The starting design is a 72-residue helical minibinder set against an HK97 gp10 family phage protein from Bacillus.

Target sequence: MQIRVNTKGLDSLIRRLDPGKYERAIEPVVEKHTRLQANTAANRAPVESGLLSNSIQSSPKRLSKLNWSYGTNVPYAQRQEYEHRTKKGFIRKTVFEGRQAFIGDIKNAVRDASRG

Starting design: QSDDELSDLANAFIQGPPDEDLDEDVKIHLIPLIVLYEDLSKEQRKKFVKIVKKIKNKKLRKRFLKFYKKNQ

Modelled complex:
Amino acid sequence: MQIRVNTKGLDSLIRRLDPGKYERAIEPVVEKHTRLQANTAANRAPVESGLLSNSIQSSPKRLSKLNWSYGTNVPYAQRQEYEHRTKKGFIRKTVFEGRQAFIGDIKNAVRDASRG
Amino acid sequence: QSDDELSDLANAFIQGPPDEDLDEDVKIHLIPLIVLYEDLSKEQRKKFVKIVKKIKNKKLRKRFLKFYKKNQ
Repeated sequence: MQIRVNTKGLDSLIRRLDPGKYERAIEPVVEKHTRLQANTAANRAPVESGLLSNSIQSSPKRLSKLNWSYGTNVPYAQRQEYEHRTKKGFIRKTVFEGRQAFIGDIKNAVRDASRG
Repeated sequence: QSDDELSDLANAFIQGPPDEDLDEDVKIHLIPLIVLYEDLSKEQRKKFVKIVKKIKNKKLRKRFLKFYKKNQ
């Protein structure tokens, strides 16, 4: 016995793939996780200077629709990311560890939007 | 797996310059297609893919079918 999707229900689902609806649902998730990642990376940054941590913490910005960034222009940041004895990888680790939570929030936003 | 694909697509929203080959309309629609597809039963997925093959947006159609083939 197979559980069948009503063809009318599937067609309705496809028609409800309104770009504005999903953009409105996903954009806040992208912003939220950009700010979360920036805060986490700033807290992990080498403590030698508050400059690096503050730079990262204040960096979240929207570049365009569904396209956000965070990071730093502090000149020594690249050396700290790759070479610091105990804190290297502080940005890469933040990105990697945040992946599942970010995807979960995306899925929830899509599912909620698909019903409305 | 599909979670890895979604992770790569979602992380493209946050890091660096925009993906030059992945325009915003494809991003907006591809992620919902993948999420909704994954919630479907095997039989519903077959019907879903037939509907996706009729979508006019060529880039979106191709990107979803690439994901579909990779995750068979």

Binder helix 1 lies against target F102 and I103. At its end, binder F13 rests on target I26, V30 and L66 and pairs backbones with target W68, while binder I14 nestles among target H33, T34, Y70 and F102. Helix 2 covers target L17, P19, Y22 and V110, and helix 3 reaches target L10 and I14. Binder D3, E38 and D39 supply salt bridges to target K107 or R111.

All structures and effects here come from comparing computer predictions, and none is measured. Each mutant is built on and judged against the parent sequence, meaning the best design so far.

## Mutant 1

Problem: Does A12P/P32V still hold onto the target as well as the starting design?

Solution: No, it is predicted to hold on less well. Binder A12 grazes target N67 and binder P32 rests on target Y22, but the mutant cannot be placed reliably. A new proline may disrupt helix 1, although this pair does not separate the two effects.

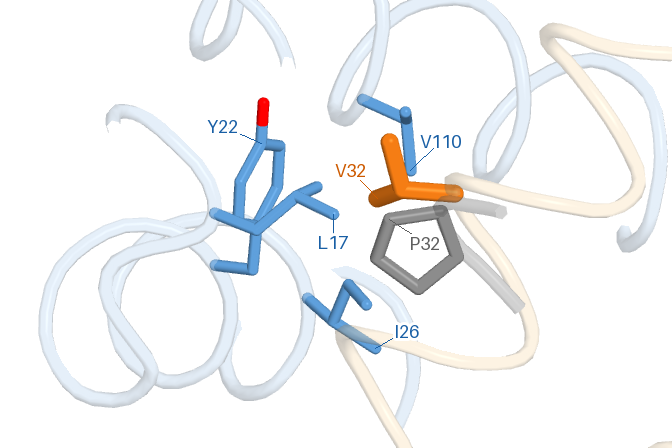
P32V overlaid on the parent's pose, with the old side chain gray, the new one orange, and target L17, Y22, I26 and V110 blue. The close-ups each come from a single predicted structure, whose polar contacts are dashed; the text follows the consensus of the predictions, so the two can differ.

## Mutant 2

Problem: Gain, loss or no change from N11Q/P17K/E24L?

Solution: A large predicted gain, and this becomes the parent sequence. Binder N11 only skims the surface, whereas glutamine, one carbon longer, hydrogen-bonds to target Q37 and packs against target V95. In helix 2, E24L trades a hydrogen bond and salt bridge with target S64 and K65 for nonpolar contact with target L66. Binder loop position 17 has no lasting contact either way. Better reach and hydrophobic packing probably explain the gain, in unknown shares.

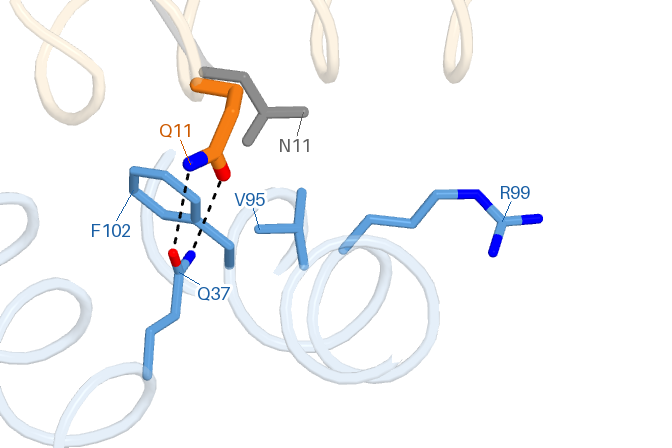
N11Q beside target Q37, V95, R99 and F102.

## Mutant 3

Problem: Does Q11G/Q15P/H29S strengthen binding to the target?

Solution: No, predicted binding gets much weaker. Glycine gives up the bond to target Q37, serine scarcely reaches target P19 where histidine packed, and the loop proline makes only glancing contacts. The binder shifts, and its I14 leaves target H33 and T34. Lost side-chain contacts and altered backbone flexibility may both contribute.

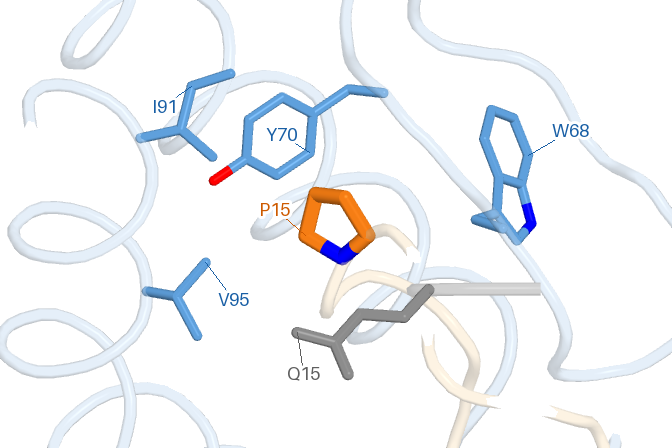
Q15P near target W68, Y70, I91 and V95.

## Mutant 4

Problem: True or false: S7Q/K54D would outperform the parent sequence in binding.

Solution: False, it is expected to underperform. Binder Q7 adds target R99 to serine's contact with target I103, and binder position 54, previously free, brushes target R15. Binder L36 loses target R16, but these small changes do not clearly explain the decline.

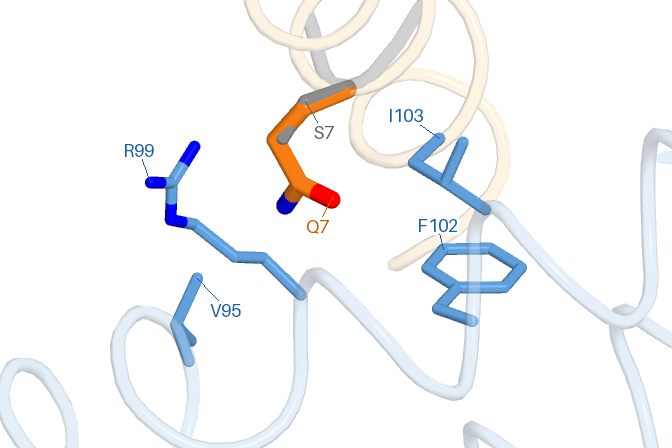
S7Q with target V95, R99, F102 and I103.

## Mutant 5

Problem: How does A10M/Q11H/I28Y stack up against the parent sequence?

Solution: Far behind it in predicted binding. Methionine extends alanine's contact with target F102 to I103 and I106, and tyrosine adds hydrogen bonds to the target backbone at P19, Y22 and E23. Yet histidine lacks the bond to target Q37, and binder L6 and L24 lose target K107 and L66, respectively. The added bulk may cost neighbouring residues their fit.

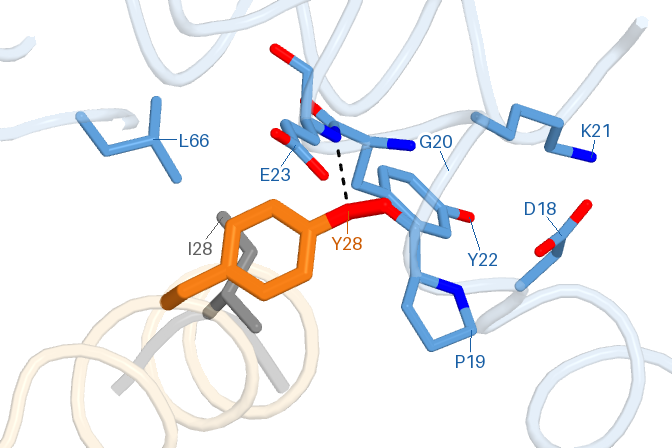
I28Y among target P19, Y22, E23 and L66.

## Mutant 6

Problem: Suppose we are deciding whether to order F13M/G16W. Does it bind better or worse than the parent sequence?

Solution: Worse; modelled binding drops sharply. Methionine keeps phenylalanine's partners, and tryptophan, replacing a loop glycine with little contact, reaches target Y70, G71, T72 and I91. However, the binder moves and its L24 leaves target L66. Losing either the aromatic ring or glycine's flexibility could be responsible.

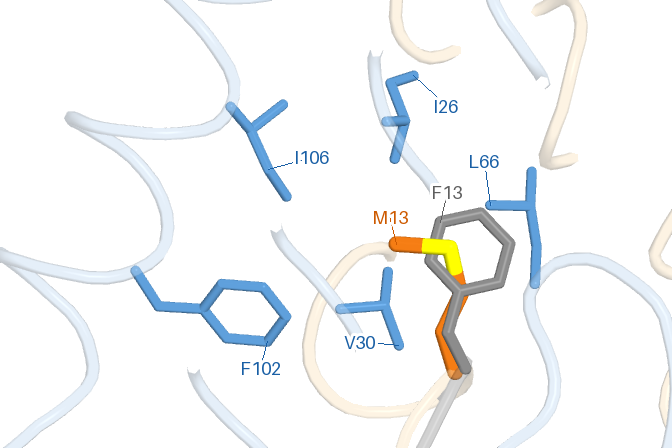
F13M against target I26, V30, L66, F102 and I106.

## Mutant 7

Problem: Does S7Q/D25F hold onto the target as well as the parent sequence does?

Solution: No, its predicted hold is far weaker. Glutamine again adds target R99, while binder position 25 has no stable partner before or after. Binder Q11 loses its bond to target Q37, and binder L36 leaves target R16 and V110. A few new contacts along helix 2 apparently cannot compensate.

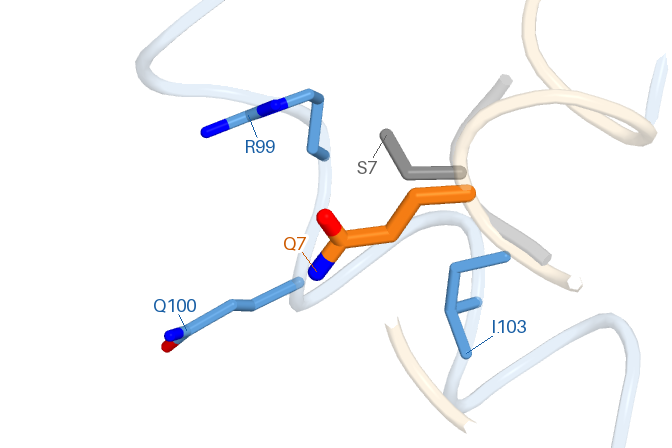
S7Q beside target R99, Q100 and I103.

## Mutant 8

Problem: Gain, loss or no change from S7L/L36Q?

Solution: A large predicted loss, with no dependable bound arrangement. In the parent, binder S7 touches target I103, and binder L36 lies against target R16 and V110. A polar amide may suit that valine poorly, though the leucine in helix 1 could also matter.

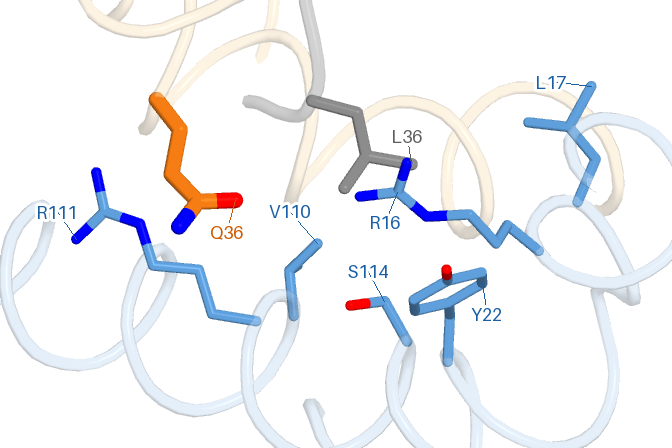
L36Q overlaid on the parent's pose, near target R16, L17, Y22 and V110.

## Mutant 9

Problem: Does L6Q/A10L/P32Y strengthen binding?

Solution: No, computed binding is much weaker, and the binder's placement becomes uncertain. The parent's L6 meets target I103 and K107, its A10 meets target F102, and its P32 meets target Y22 and V110. Making the first polar while enlarging the other two plausibly spoils a close hydrophobic fit.

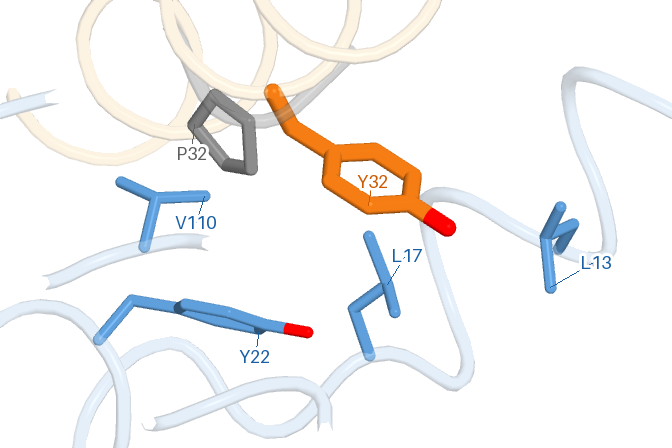
P32Y with target L13, L17, Y22 and V110.

## Mutant 10

Problem: True or false: D3N/V35F would bind better than the parent sequence.

Solution: False, it is predicted to fall far short, and no trustworthy complex emerges. Asparagine removes the charge that binder D3 pairs with target K107. Phenylalanine may also be too large for the place binder V35 occupies against target K107 and V110.

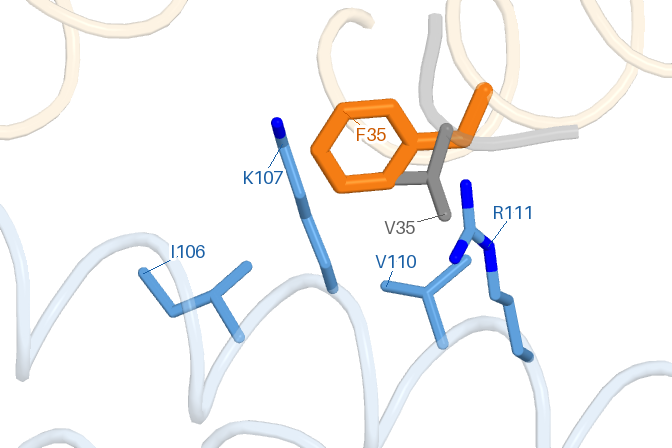
V35F near target I106, K107, V110 and R111.

## Mutant 11

Problem: How does A10S/L24F/L36M compare with the parent sequence?

Solution: Behind it in modelled binding. Serine keeps alanine's contact with target F102, phenylalanine spreads from target L66 onto E23 and K65, and methionine exchanges target R16 and V110 for I3. A hydroxyl beside the nonpolar ring may be costly, but the contacts single out no cause.

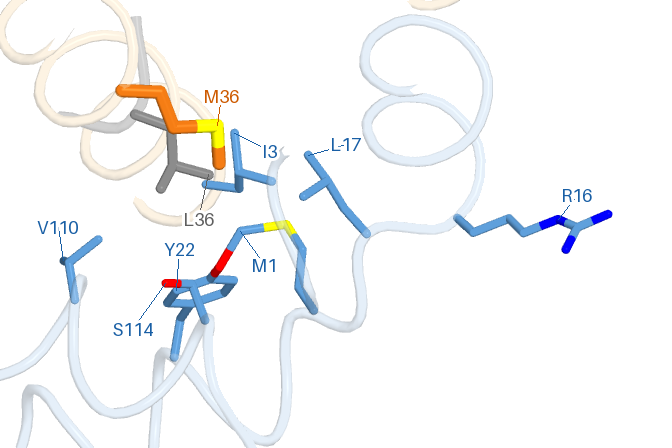
L36M amid target I3, R16, L17 and V110.

## Mutant 12

Problem: If we ordered F13W/I14G/K56L, should we expect better or worse binding?

Solution: Far worse, by prediction, with no reliable docking. Glycine deletes the side chain that fills the space among target H33, T34, Y70 and F102, while tryptophan may crowd phenylalanine's site at target I26, V30 and L66. Binder K56, a loop residue without a regular partner, is a less likely cause.

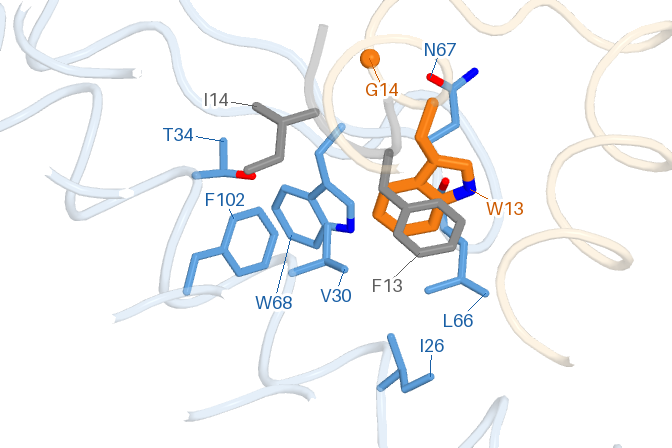
F13W/I14G overlaid on the parent's pose, with target I26, V30, T34, L66, W68 and F102.

## Mutant 13

Problem: Does L24S/H29V/L60W keep as good a hold on the target?

Solution: No, the predicted hold is much poorer and its geometry unclear. The parent's L24 covers target L66 and its H29 covers target P19, so smaller side chains may leave both underpacked. Binder L60, in helix 4, has no consistent target contact to lose.

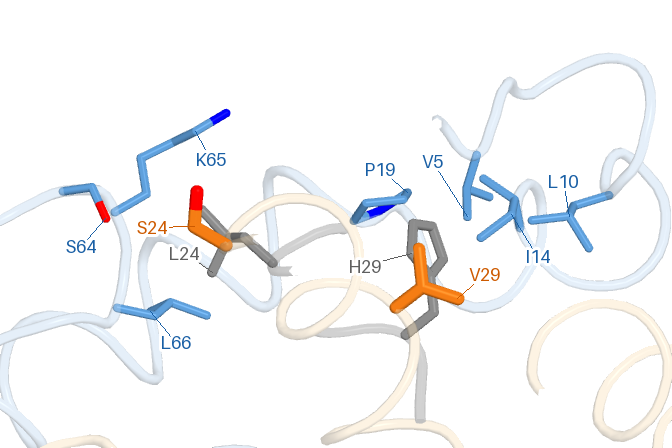
L24S/H29V near target P19, S64, K65 and L66.

## Mutant 14

Problem: Gain, loss or no change from I51T/Y68E?

Solution: A predicted loss. In helix 3, isoleucine sits on target L10 and L13, whereas threonine meets target D11 and I14. Binder L36 also loses its contacts, and binder position 68 stays unengaged. The two target leucines seem to prefer a fully nonpolar partner.

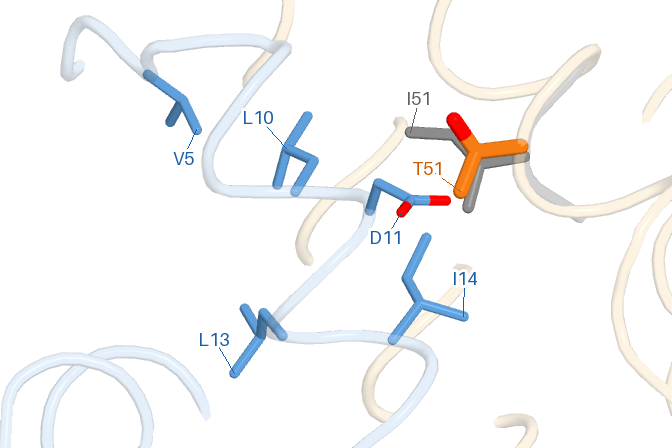
I51T beside target L10, D11, L13 and I14.

## Mutant 15

Problem: Does Q11F/P32A/L36M make binding stronger?

Solution: No, expected binding weakens greatly, and the binder finds no convincing position. Phenylalanine cannot reproduce glutamine's hydrogen bond to target Q37, and alanine offers target Y22 and V110 less surface than proline. Either could hurt, as could replacing the leucine against target R16 and V110.

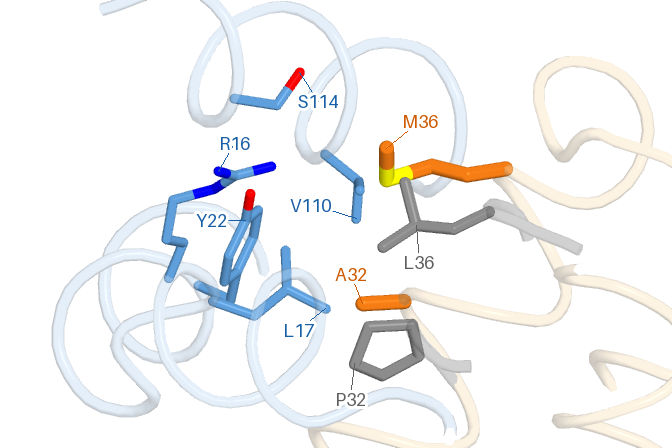
P32A/L36M with target R16, L17, Y22 and V110.

## Mutant 16

Problem: True or false: F13Y/I14F/L36E would outperform the parent sequence.

Solution: False, it is predicted to bind far less well, leaving no credible complex to inspect. Enlarging binder F13 and I14 may overfill their sites around target V30 and F102. Glutamate could pair with target R16, but would also bring charge to leucine's place beside target V110.

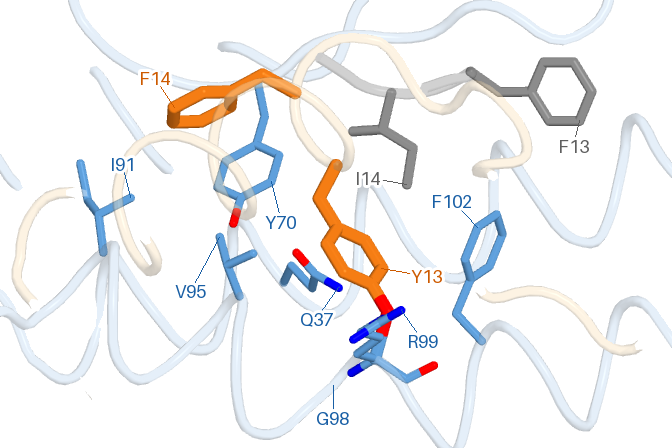
F13Y/I14F with target Q37, Y70, V95 and F102.

## Mutant 17

Problem: Where does H29N/P32V stand against the parent sequence?

Solution: Ahead of it in predicted binding, so it becomes the parent. Binder position 29 moves from target P19 to L17, and valine keeps proline's partners, target Y22 and V110. Binder D25 and I28 pick up target P19, although that aspartate nears the like-charged target E23 and binder L36 loses its contacts. Removing proline may let helix 2 settle better. Since P32V also appears in the first mutant, that loss may reflect A12P or the different background.

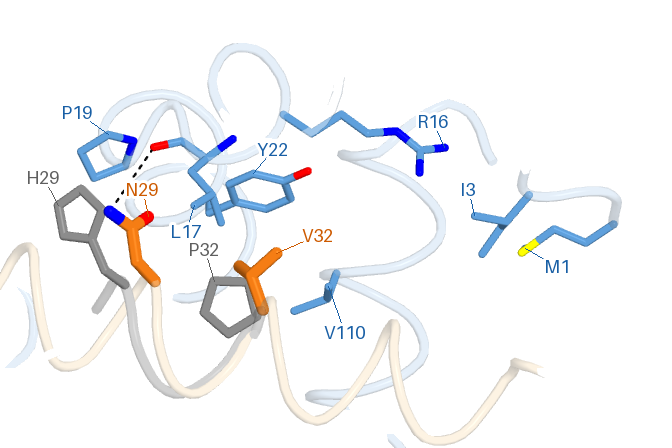
H29N/P32V among target L17, P19, Y22 and V110.

## Mutant 18

Problem: We are considering ordering S7T/E38N. Does it bind better or worse than the parent sequence?

Solution: Neither; predicted binding is about the same, and the parent stays. Threonine packs against target I103, which serine now only grazes, while asparagine forfeits the salt bridge to target K107. Binder Q44 gains a hydrogen bond to the backbone of target V5, and binder Q11 loses target Q37 and V95. The changes appear to cancel.

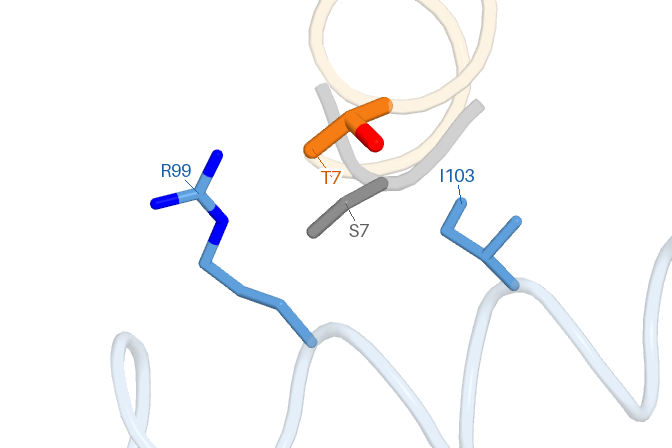
S7T beside target R99 and I103.

## What the target wants

The best design carries N11Q/P17K/E24L/H29N/P32V. It has a confidently modelled interface and is predicted to bind far better than the start.

Final design: QSDDELSDLAQAFIQGKPDEDLDLDVKINLIVLIVLYEDLSKEQRKKFVKIVKKIKNKKLRKRFLKFYKKNQ

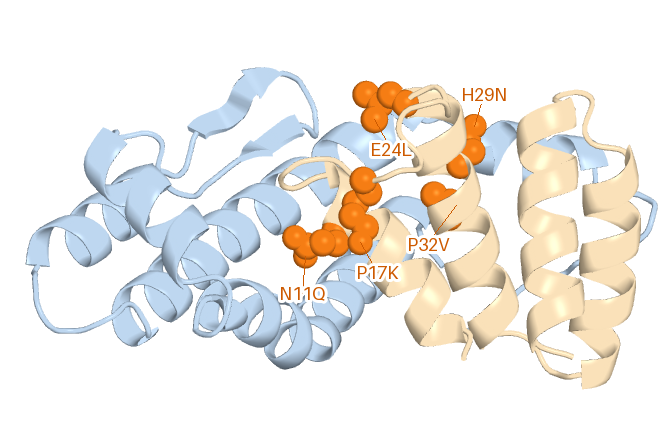
The final complex, with the target pale blue, the binder pale orange and the side chains changed from the start as orange spheres.

Around helix 1, the predictions favor keeping binder F13 and I14 on the largely hydrophobic surface around target V30, L66, Y70 and F102, supported by binder L6 and a small A10. They favor glutamine at binder position 11, reaching target Q37. Binder F13 and Q15 add backbone hydrogen bonds to the target strand at W68.

Along helices 2 and 3, they favor medium-sized aliphatic side chains: binder L24 and I28 on target L66, binder V32 and V35 on target V110, and binder I51 on target L10 and L13. Binder N29 and L33 cover target L17. Acidic residues complement target K107 and R111, though binder E38 appears replaceable.

The predictions argue against adding bulk at already packed sites, putting polar groups in place of hydrophobic contacts, and introducing glycine or proline around the end of helix 1. Because every mutant combines mutations, each preference remains an inference, but extra contacts alone do not ensure better predicted binding.